# A nanobody against the molybdopterin synthase sulfur carrier subunit

The most distinctive residue of this site was the very last one in the chain, a glycine. Our target was the sulfur carrier subunit of molybdopterin synthase, which carries its sulfur on that terminal glycine. The binder was a 122-residue nanobody. Every structure and binding effect we will discuss was predicted by computer, and none was measured in a laboratory.

Target sequence: MIKVLFFAQTRELVGVDSVDVEANFDTVESLRAHLAEQEGKWSLALEAGKLLAAVNQSIVPLETTLQDGDEVAFFPPVTGG

Starting nanobody: EVQLQASGGGFVQPGGSLRLSCAASGSIDVFDLVGWFRQAPGKEREFVSAIGARGEPKSYYADSVKGRFTISRDNSKNTVYLQMNSLRAEDTATYYCAPIEAYGDEDDYDYWGQGTQVTVSS

Computed backbone of the complex, before any changes:
């Protein structure tokens, strides 16, 4: 399982603090894209290119590989536009 | 409205340490995250570190500083700290602190101040 945390406007848009997903994603980008397909404001909250992602408390590129047991956090940048 | 002010920069040799302060004019738990950012001459502002200001004090780091920098908070002083160890020339920049909010992505933060200069040079 991978635990995904949301902060700031990202959390407000998706309406939850966290989700647990199966460890079926090769990269942070594949996880982001999967979550962004959900209804509501998920695609807005997780828009590629303007989102910071962390794996195990380290900010990483979206190409970063994921492993079972990882914790992923998404949040908007201060200046993202 | 709560304002954030960065301070504590200085001149330091490579391998040295500095502690920056981000003092809030009120309670910092009005923000979900408070972040540190830096901008070197001729470069874009980049993320350095962030800490949960409300609830769990989860911390996050840019890969380039992880293991060398430690972010912390003291809610009794409404202040976030960035302890910078093992400083390198590449860490030379003006450091800013700001809340991380989707609506705070404009240059019109009232108290996005001058930042605090950190210079690492032998």
């Amino acid at each position: 399982m991978i635990k995904v945390l949301f902060f700031a406007q990202t959390r407000e848009l998706v309406g939850v603090d966290s989700v647990d997903v199966e460890a079926n994603f090769d990269t942070v980008e594949s996880l982001r894209a999967h979550l962004a397909e959900q209804e509501g404001k998920w695609s807005l909250a997780l828009e590629a290119g303007k989102l910071l992602a962390a794996v195990n408390q380290s900010i990483v590129p979206l190409e970063t590989t994921l492993q079972d047991g990882d914790e992923v956090a998404f949040f908007p940048p201060v200046t993202g536009g | 409205e709560v304002q954030l002010q960065a301070s504590g920069g200085g001149f330091v040799q490579p391998g040295g340490s500095l502690r920056l302060s981000c003092a809030a004019s009120g309670s910092i738990d009005v923000f979900d995250l408070v972040g540190w950012f830096r901008q070197a001459p001729g470069k874009e502002r980049e993320f350095v570190s962030a800490i949960g200001a409300r609830g769990e004090p989860k911390s996050y780091y840019a890969d380039s500083v992880k293991g060398r920098f430690t972010i912390s908070r003291d809610n009794s002083k409404n202040t976030v700290y960035l302890q910078m160890n093992s400083l390198r020339a590449e860490d030379t920049a003006t450091y800013y602190c700001a809340p991380i909010e989707a609506y705070g992505d404009e240059d019109d933060y009232d108290y996005w101040g001058q930042g605090t200069q950190v210079t690492v040079s032998s």

Residues are numbered sequentially along each chain, without an antibody numbering scheme.

Let's begin with the starting model. The target offered a hydrophobic patch around F7 and F75, covered by the nanobody's L33, F47 and Y60. Beside it lay two charges, the target's R11 and E71, paired with the nanobody's D32 and K58. Beyond F75, the target's tail ran through P76, P77, V78 and T79 to G80 and G81. Each mutant was compared with the working design, meaning the best one up to that point.

## CDR1 and the rim of the interface

We start in CDR1, with D32N, which came out behind in the prediction. The aspartate had rested against the target's F7 and A8, hydrogen-bonded to the A8 backbone and formed a salt bridge with R11. Asparagine has nearly the same shape but no charge, and the mutant could not be placed on the target with confidence. The likely lesson was that this position needed its negative charge. D32 stayed.

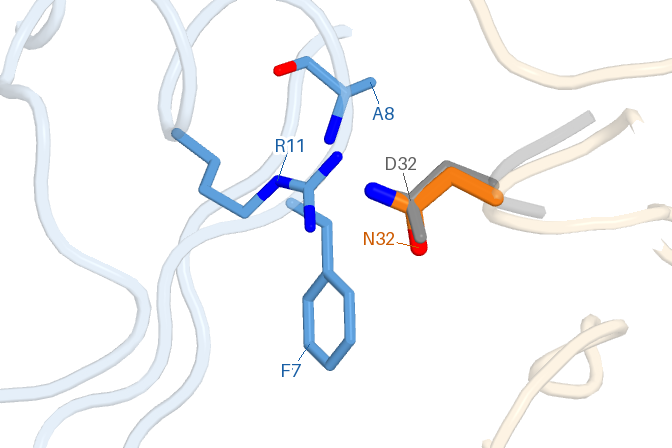
D32N beside the target's F7, A8 and R11, with the old side chain in gray, the new one in orange and target residues in blue. Dashes in these pictures mark polar contacts in a single prediction; the discussion ignores those that don't recur across predictions.

Over in CDR3, G104Q was predicted to be tolerated, with no real gain or loss. The glycine had only grazed the target's V78, whereas glutamine lay against it. But the nanobody also sat differently on the target, so this was more than one contact added to an unchanged interface. The working design kept its glycine.

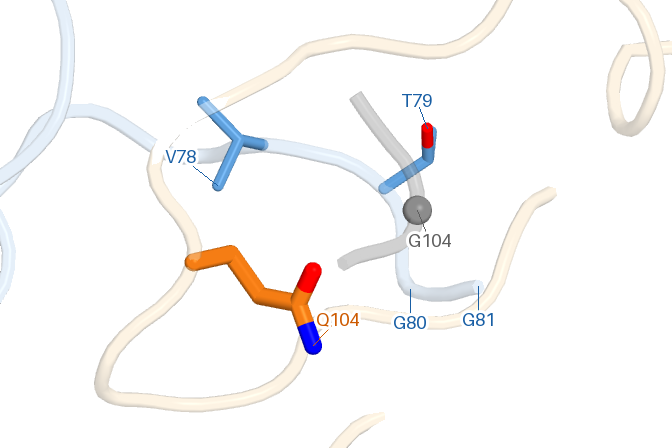
G104Q near the target's V78, T79, G80 and G81, with the old binder laid onto the new pose.

The double mutant S59T/Y109N came out level in the prediction. In CDR2, threonine brushed the target's Q57 just as serine had. In CDR3, neither tyrosine nor asparagine at position 109 kept a steady contact with the target. Both positions seemed peripheral, and neither substitution was carried forward.

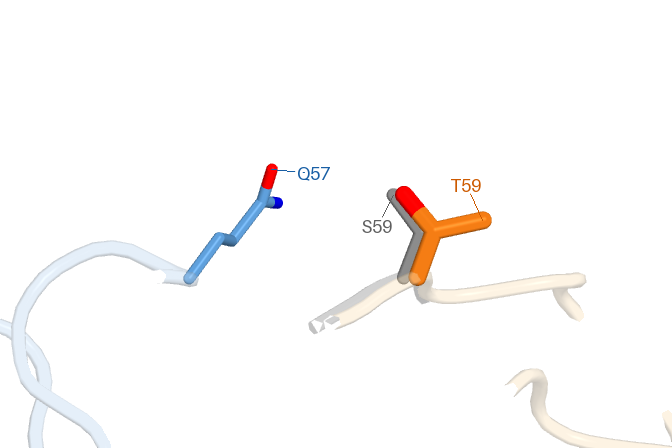
S59T next to the target's Q57.

Now consider L33W/D105L, which was predicted to be damaging. L33, in CDR1, had nestled against the target's F7 and F75, while D105, in CDR3, had no lasting partner. With both replaced, no reliable binding arrangement emerged. Tryptophan may have been too bulky for the space a leucine filled, but we cannot separate that from the effect of making position 105 hydrophobic. The pair was dropped.

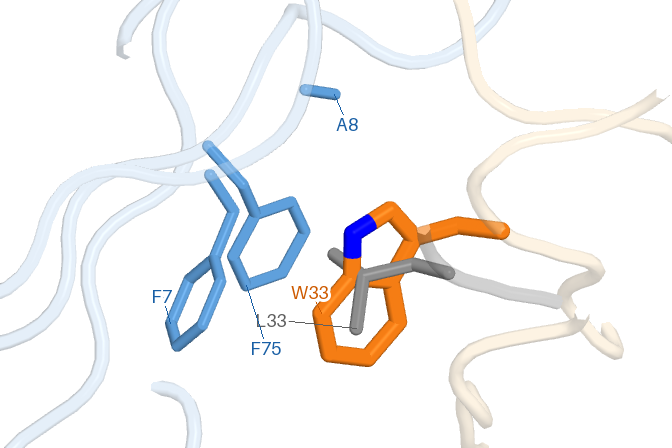
L33W beside the target's F7, A8 and F75.

G104S, a small change in CDR3, came out behind in the prediction. Where glycine had lightly touched the target's V78, serine left the complex without a dependable pose. Crowding was an unlikely explanation, since the larger glutamine had been tolerated. Perhaps serine cost the loop some of glycine's freedom without reaching far enough to pack in return. We were still on the starting sequence.

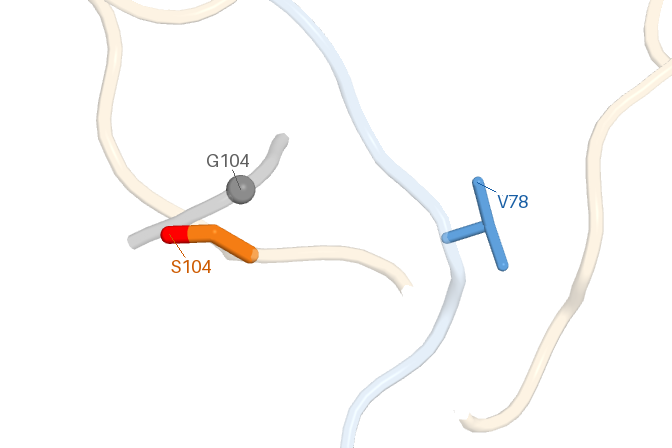
G104S near the target's V78.

## CDR2 at F7, and CDR3 near the tail

G52A/E106T was predicted to be advantageous. In CDR2, G52 had made no steady contact, and alanine's methyl group now just reached the target's F7. In CDR3, E106 had skimmed the target's V78, whereas threonine skimmed T79 and G81. Meanwhile the nanobody's Y103 gained packing against the target's T10, L13 and A45.

The direct contacts were light, so a resettling of CDR3 may have mattered more. Neither substitution was tested alone, and neither can take the credit. Both entered the working design.

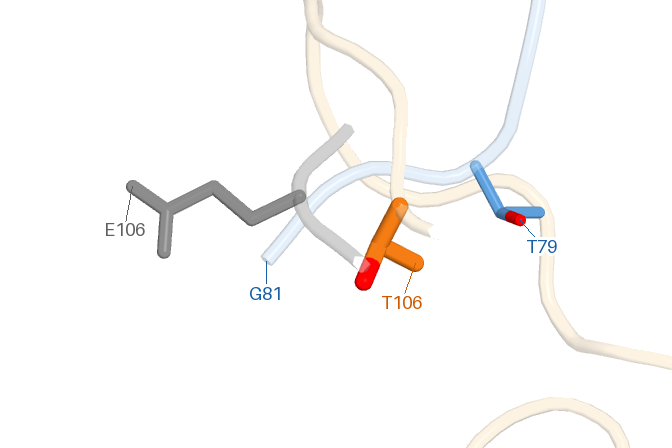
E106T near the target's T79 and G81.

What about a larger side chain at that CDR2 position? A52I came out behind in the prediction. Isoleucine packed against the target's F7, which alanine had only touched, and the nanobody's S59 gained a backbone hydrogen bond to the target's Q57. However, the nanobody's D32 lost its own packing on F7. The branched side chain may have won its contact by displacing a more useful neighbor. Alanine was retained.

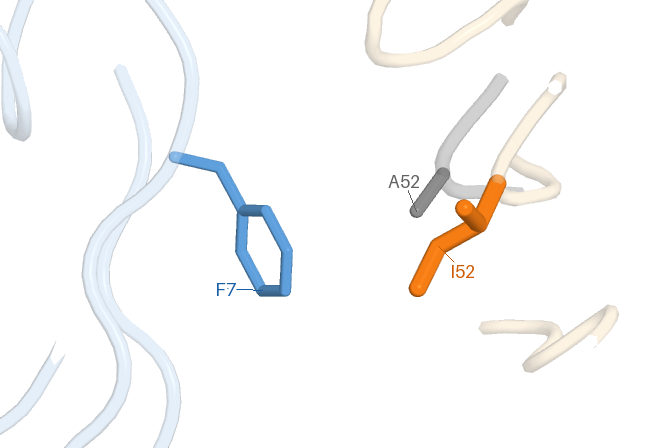
A52I beside the target's F7.

With D105S, in CDR3, the mutant came out ahead in the prediction. Aspartate had made glancing contact with the target's T79 and G80, and serine made no steady contact at all. The gain appeared elsewhere, as the nanobody's Y111 came to rest on the target's V78. The effect was therefore probably indirect, through how this version of the loop settled. S105 joined A52 and T106 in the working design.

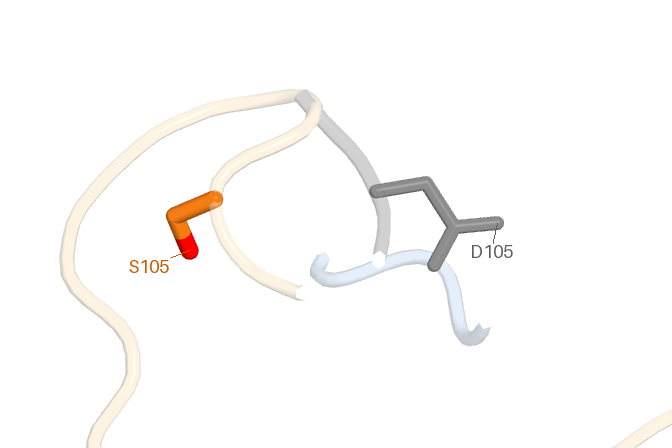
D105S, with the old binder laid onto the new pose and no target residue close enough to draw.

## The base of CDR3 and its neighbors

E101I, near the start of CDR3, was predicted to be severely damaging. Glutamate had formed a backbone-to-backbone hydrogen bond with the target's Q9, and isoleucine formed it too. The contacts do not explain this result. Exchanging a charged side chain for a branched, oily one may have disturbed the loop itself, but that is conjecture. E101 remained.

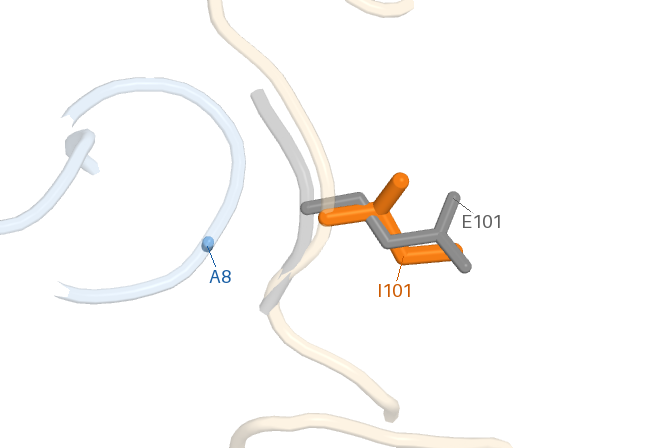
E101I near the target's A8.

The CDR3 combination E101I/G104L also came out far behind in the prediction. Again the backbone bond from position 101 to the target's Q9 survived. G104 had lightly touched the target's P77 and T79, leucine brushed only T79, and the nanobody's Y111 lost its hold on V78. Since E101I was already costly alone, this mutant told us little about leucine, except that it did not make up the loss. Neither substitution was kept.

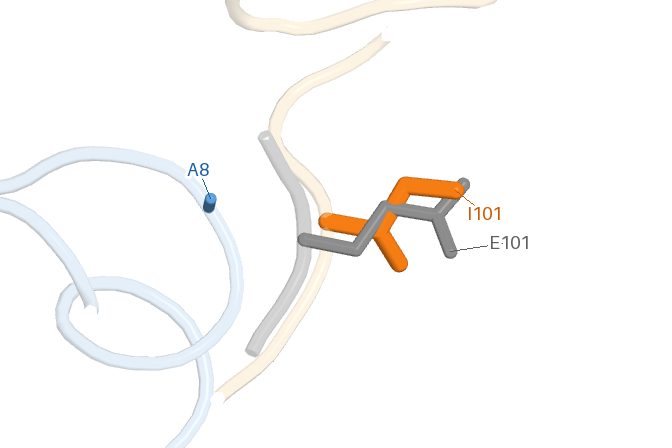
E101I, from the double mutant, near the target's A8.

At the root of CDR3, P99L was predicted to be very damaging. Proline had made only slight contact with the target's V78, yet with leucine there was no trustworthy model of the complex. Proline restricts the backbone, so its job was plausibly to set the direction of the loop. A residue can matter while hardly touching the target, and this one was left in place.

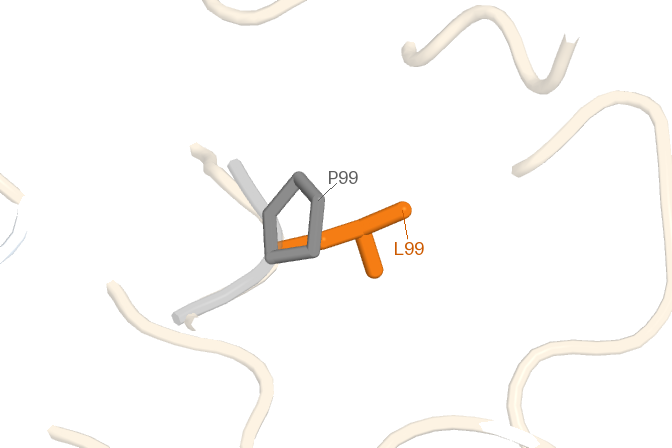
P99L, with no target residue near enough to be drawn.

L33F/A102P fell far behind in the prediction. L33 in CDR1 had packed on the target's F7 and F75, and A102 in CDR3 on its Q9. The mutant could not be docked with any confidence. Phenylalanine might have crowded the aromatic patch, or proline might have distorted the backbone next to the bond between the nanobody's E101 and the target's Q9. Both aromatic replacements of L33 had now fared poorly, but each came with a second substitution. The working design was unchanged.

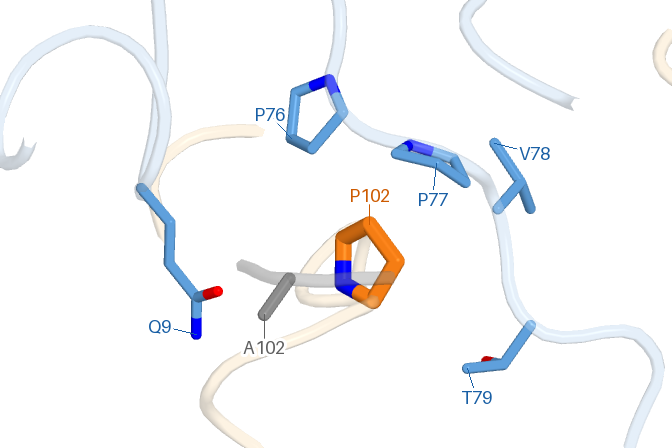
A102P among the target's Q9, P76, P77, V78 and T79.

For D32R/Y103V, the predicted damage was large. In CDR1, arginine put a positive charge where aspartate had paired with the target's R11 and contacted F7 and A8. In CDR3, valine removed a ring that by now lay against the target's K50 and P77. No convincing pose remained. Charge repulsion would agree with what we saw for D32N, although the lost tyrosine could have contributed as well. Both original residues stayed.

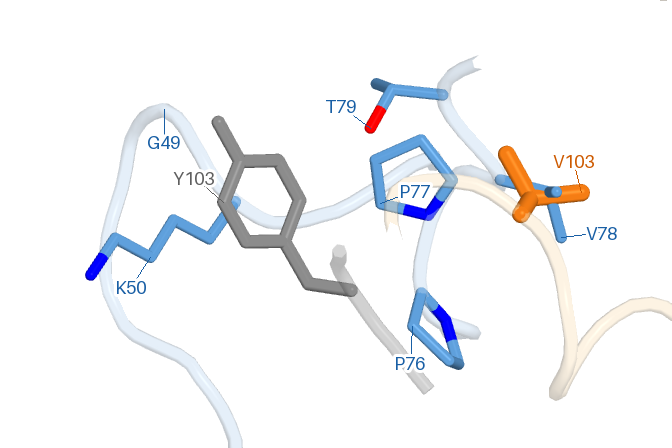
Y103V near the target's G49, K50 and P76 through T79, with the mutant laid onto the earlier design's pose.

## CDR3 along F75 and the tail

I100W, in CDR3, came out far behind in the prediction. Isoleucine had fitted against the target's F75, P76 and V78. Tryptophan packed on L52 and F75 and hydrogen-bonded to the P76 backbone, which sounds attractive until we look around it. The nanobody's F47 lost the target's F75, while its E101 and A102 lost their bond and packing with Q9. The large ring apparently made room for itself at its neighbors' expense, and I100 was kept.

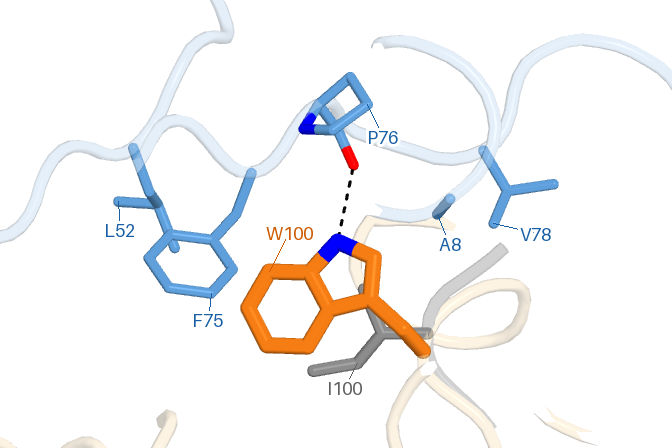
I100W among the target's A8, L52, F75, P76 and V78.

G104L/S105D, also in CDR3, was predicted to be strongly advantageous. Glycine had only skimmed the target's P77 and T79. Leucine formed backbone-to-backbone hydrogen bonds with both and laid its side chain on V78. Serine had no steady partner, whereas the restored aspartate hydrogen-bonded to the target's T79. Farther away, the nanobody's K58 gained packing on the target's F7, and its F47 lost contact with L52.

The loop seemed to have paired with the tail much as neighboring strands do. Notice the role of context: leucine had made no such bonds alongside I101 and S105, and aspartate had earlier been outperformed by serine when position 104 was glycine. This mutant became the working design.

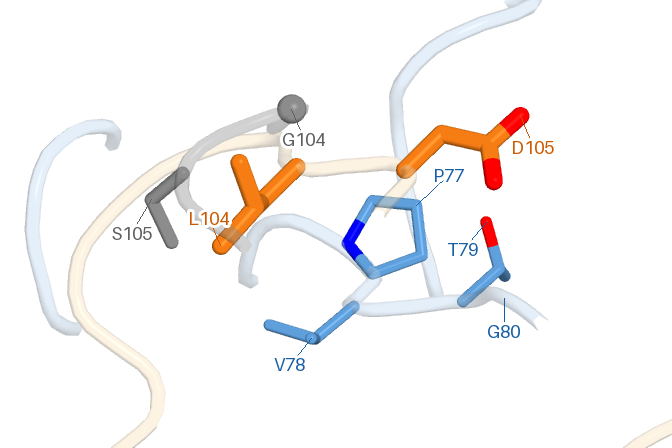
G104L/S105D alongside the target's P77, V78, T79 and G80.

I100T, in the same loop, was predicted to be highly damaging. Isoleucine had still been packing on the target's F75, P76 and V78, and with threonine the model no longer settled on a credible pose. Threonine is also branched, but shorter and polar. Taken with I100W, this suggested a hydrophobic space with narrow limits on size. The substitution was discarded.

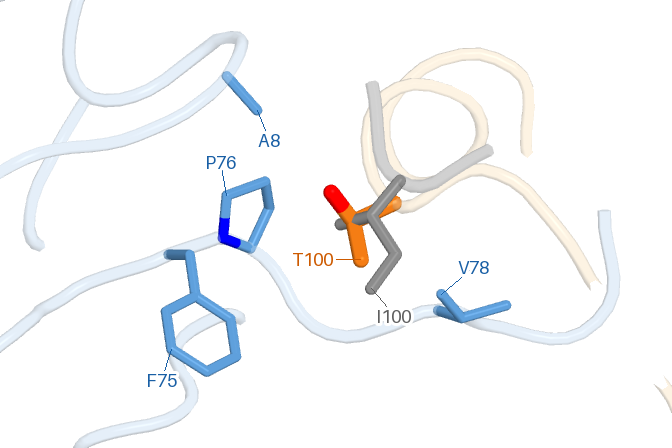
I100T among the target's A8, F75, P76 and V78.

## The interface as a whole

The best design overall was the one reached with G104L/S105D. Because position 105 had returned to aspartate, it differed from the start only by G52A/G104L/E106T. It came out far ahead of the starting nanobody in the prediction, and its interface was modelled with confidence.

Final nanobody: EVQLQASGGGFVQPGGSLRLSCAASGSIDVFDLVGWFRQAPGKEREFVSAIAARGEPKSYYADSVKGRFTISRDNSKNTVYLQMNSLRAEDTATYYCAPIEAYLDTDDYDYWGQGTQVTVSS

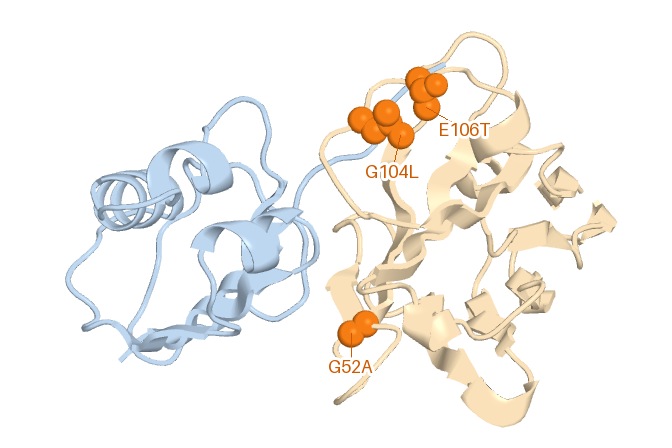
The whole final complex, with the target in pale blue, the binder in pale orange and the side chains that differ from the start as orange spheres.

So what does this target want? At its F7 and F75 patch, the predictions favored hydrophobic cover from the nanobody's L33, F47, Y60 and I100, with a small alanine at position 52. They favored an acid at binder position 32, facing R11. The nanobody's K58 paired with the target's E71, and its Y61 and K66 held the loop from N56 to I59, although these positions were never varied.

Along the target's tail, the predictions favored both packing and backbone pairing. The nanobody's F37, I100, L104, Y111 and W112 gathered around V78, and its Y103 lay on K50 and P77. L104 and T106 made backbone hydrogen bonds to the tail, D105 bonded to T79, and D107 reached the backbone of the terminal G81.

The predictions argued against removing the binder's charge at position 32, enlarging position 52 to isoleucine, or putting serine at 104. They also disfavored a bulky or polar residue at 100, hydrophobic swaps for P99 and E101 and, less certainly, aromatics at 33. Above all, they favored new contacts that left the important neighboring ones intact.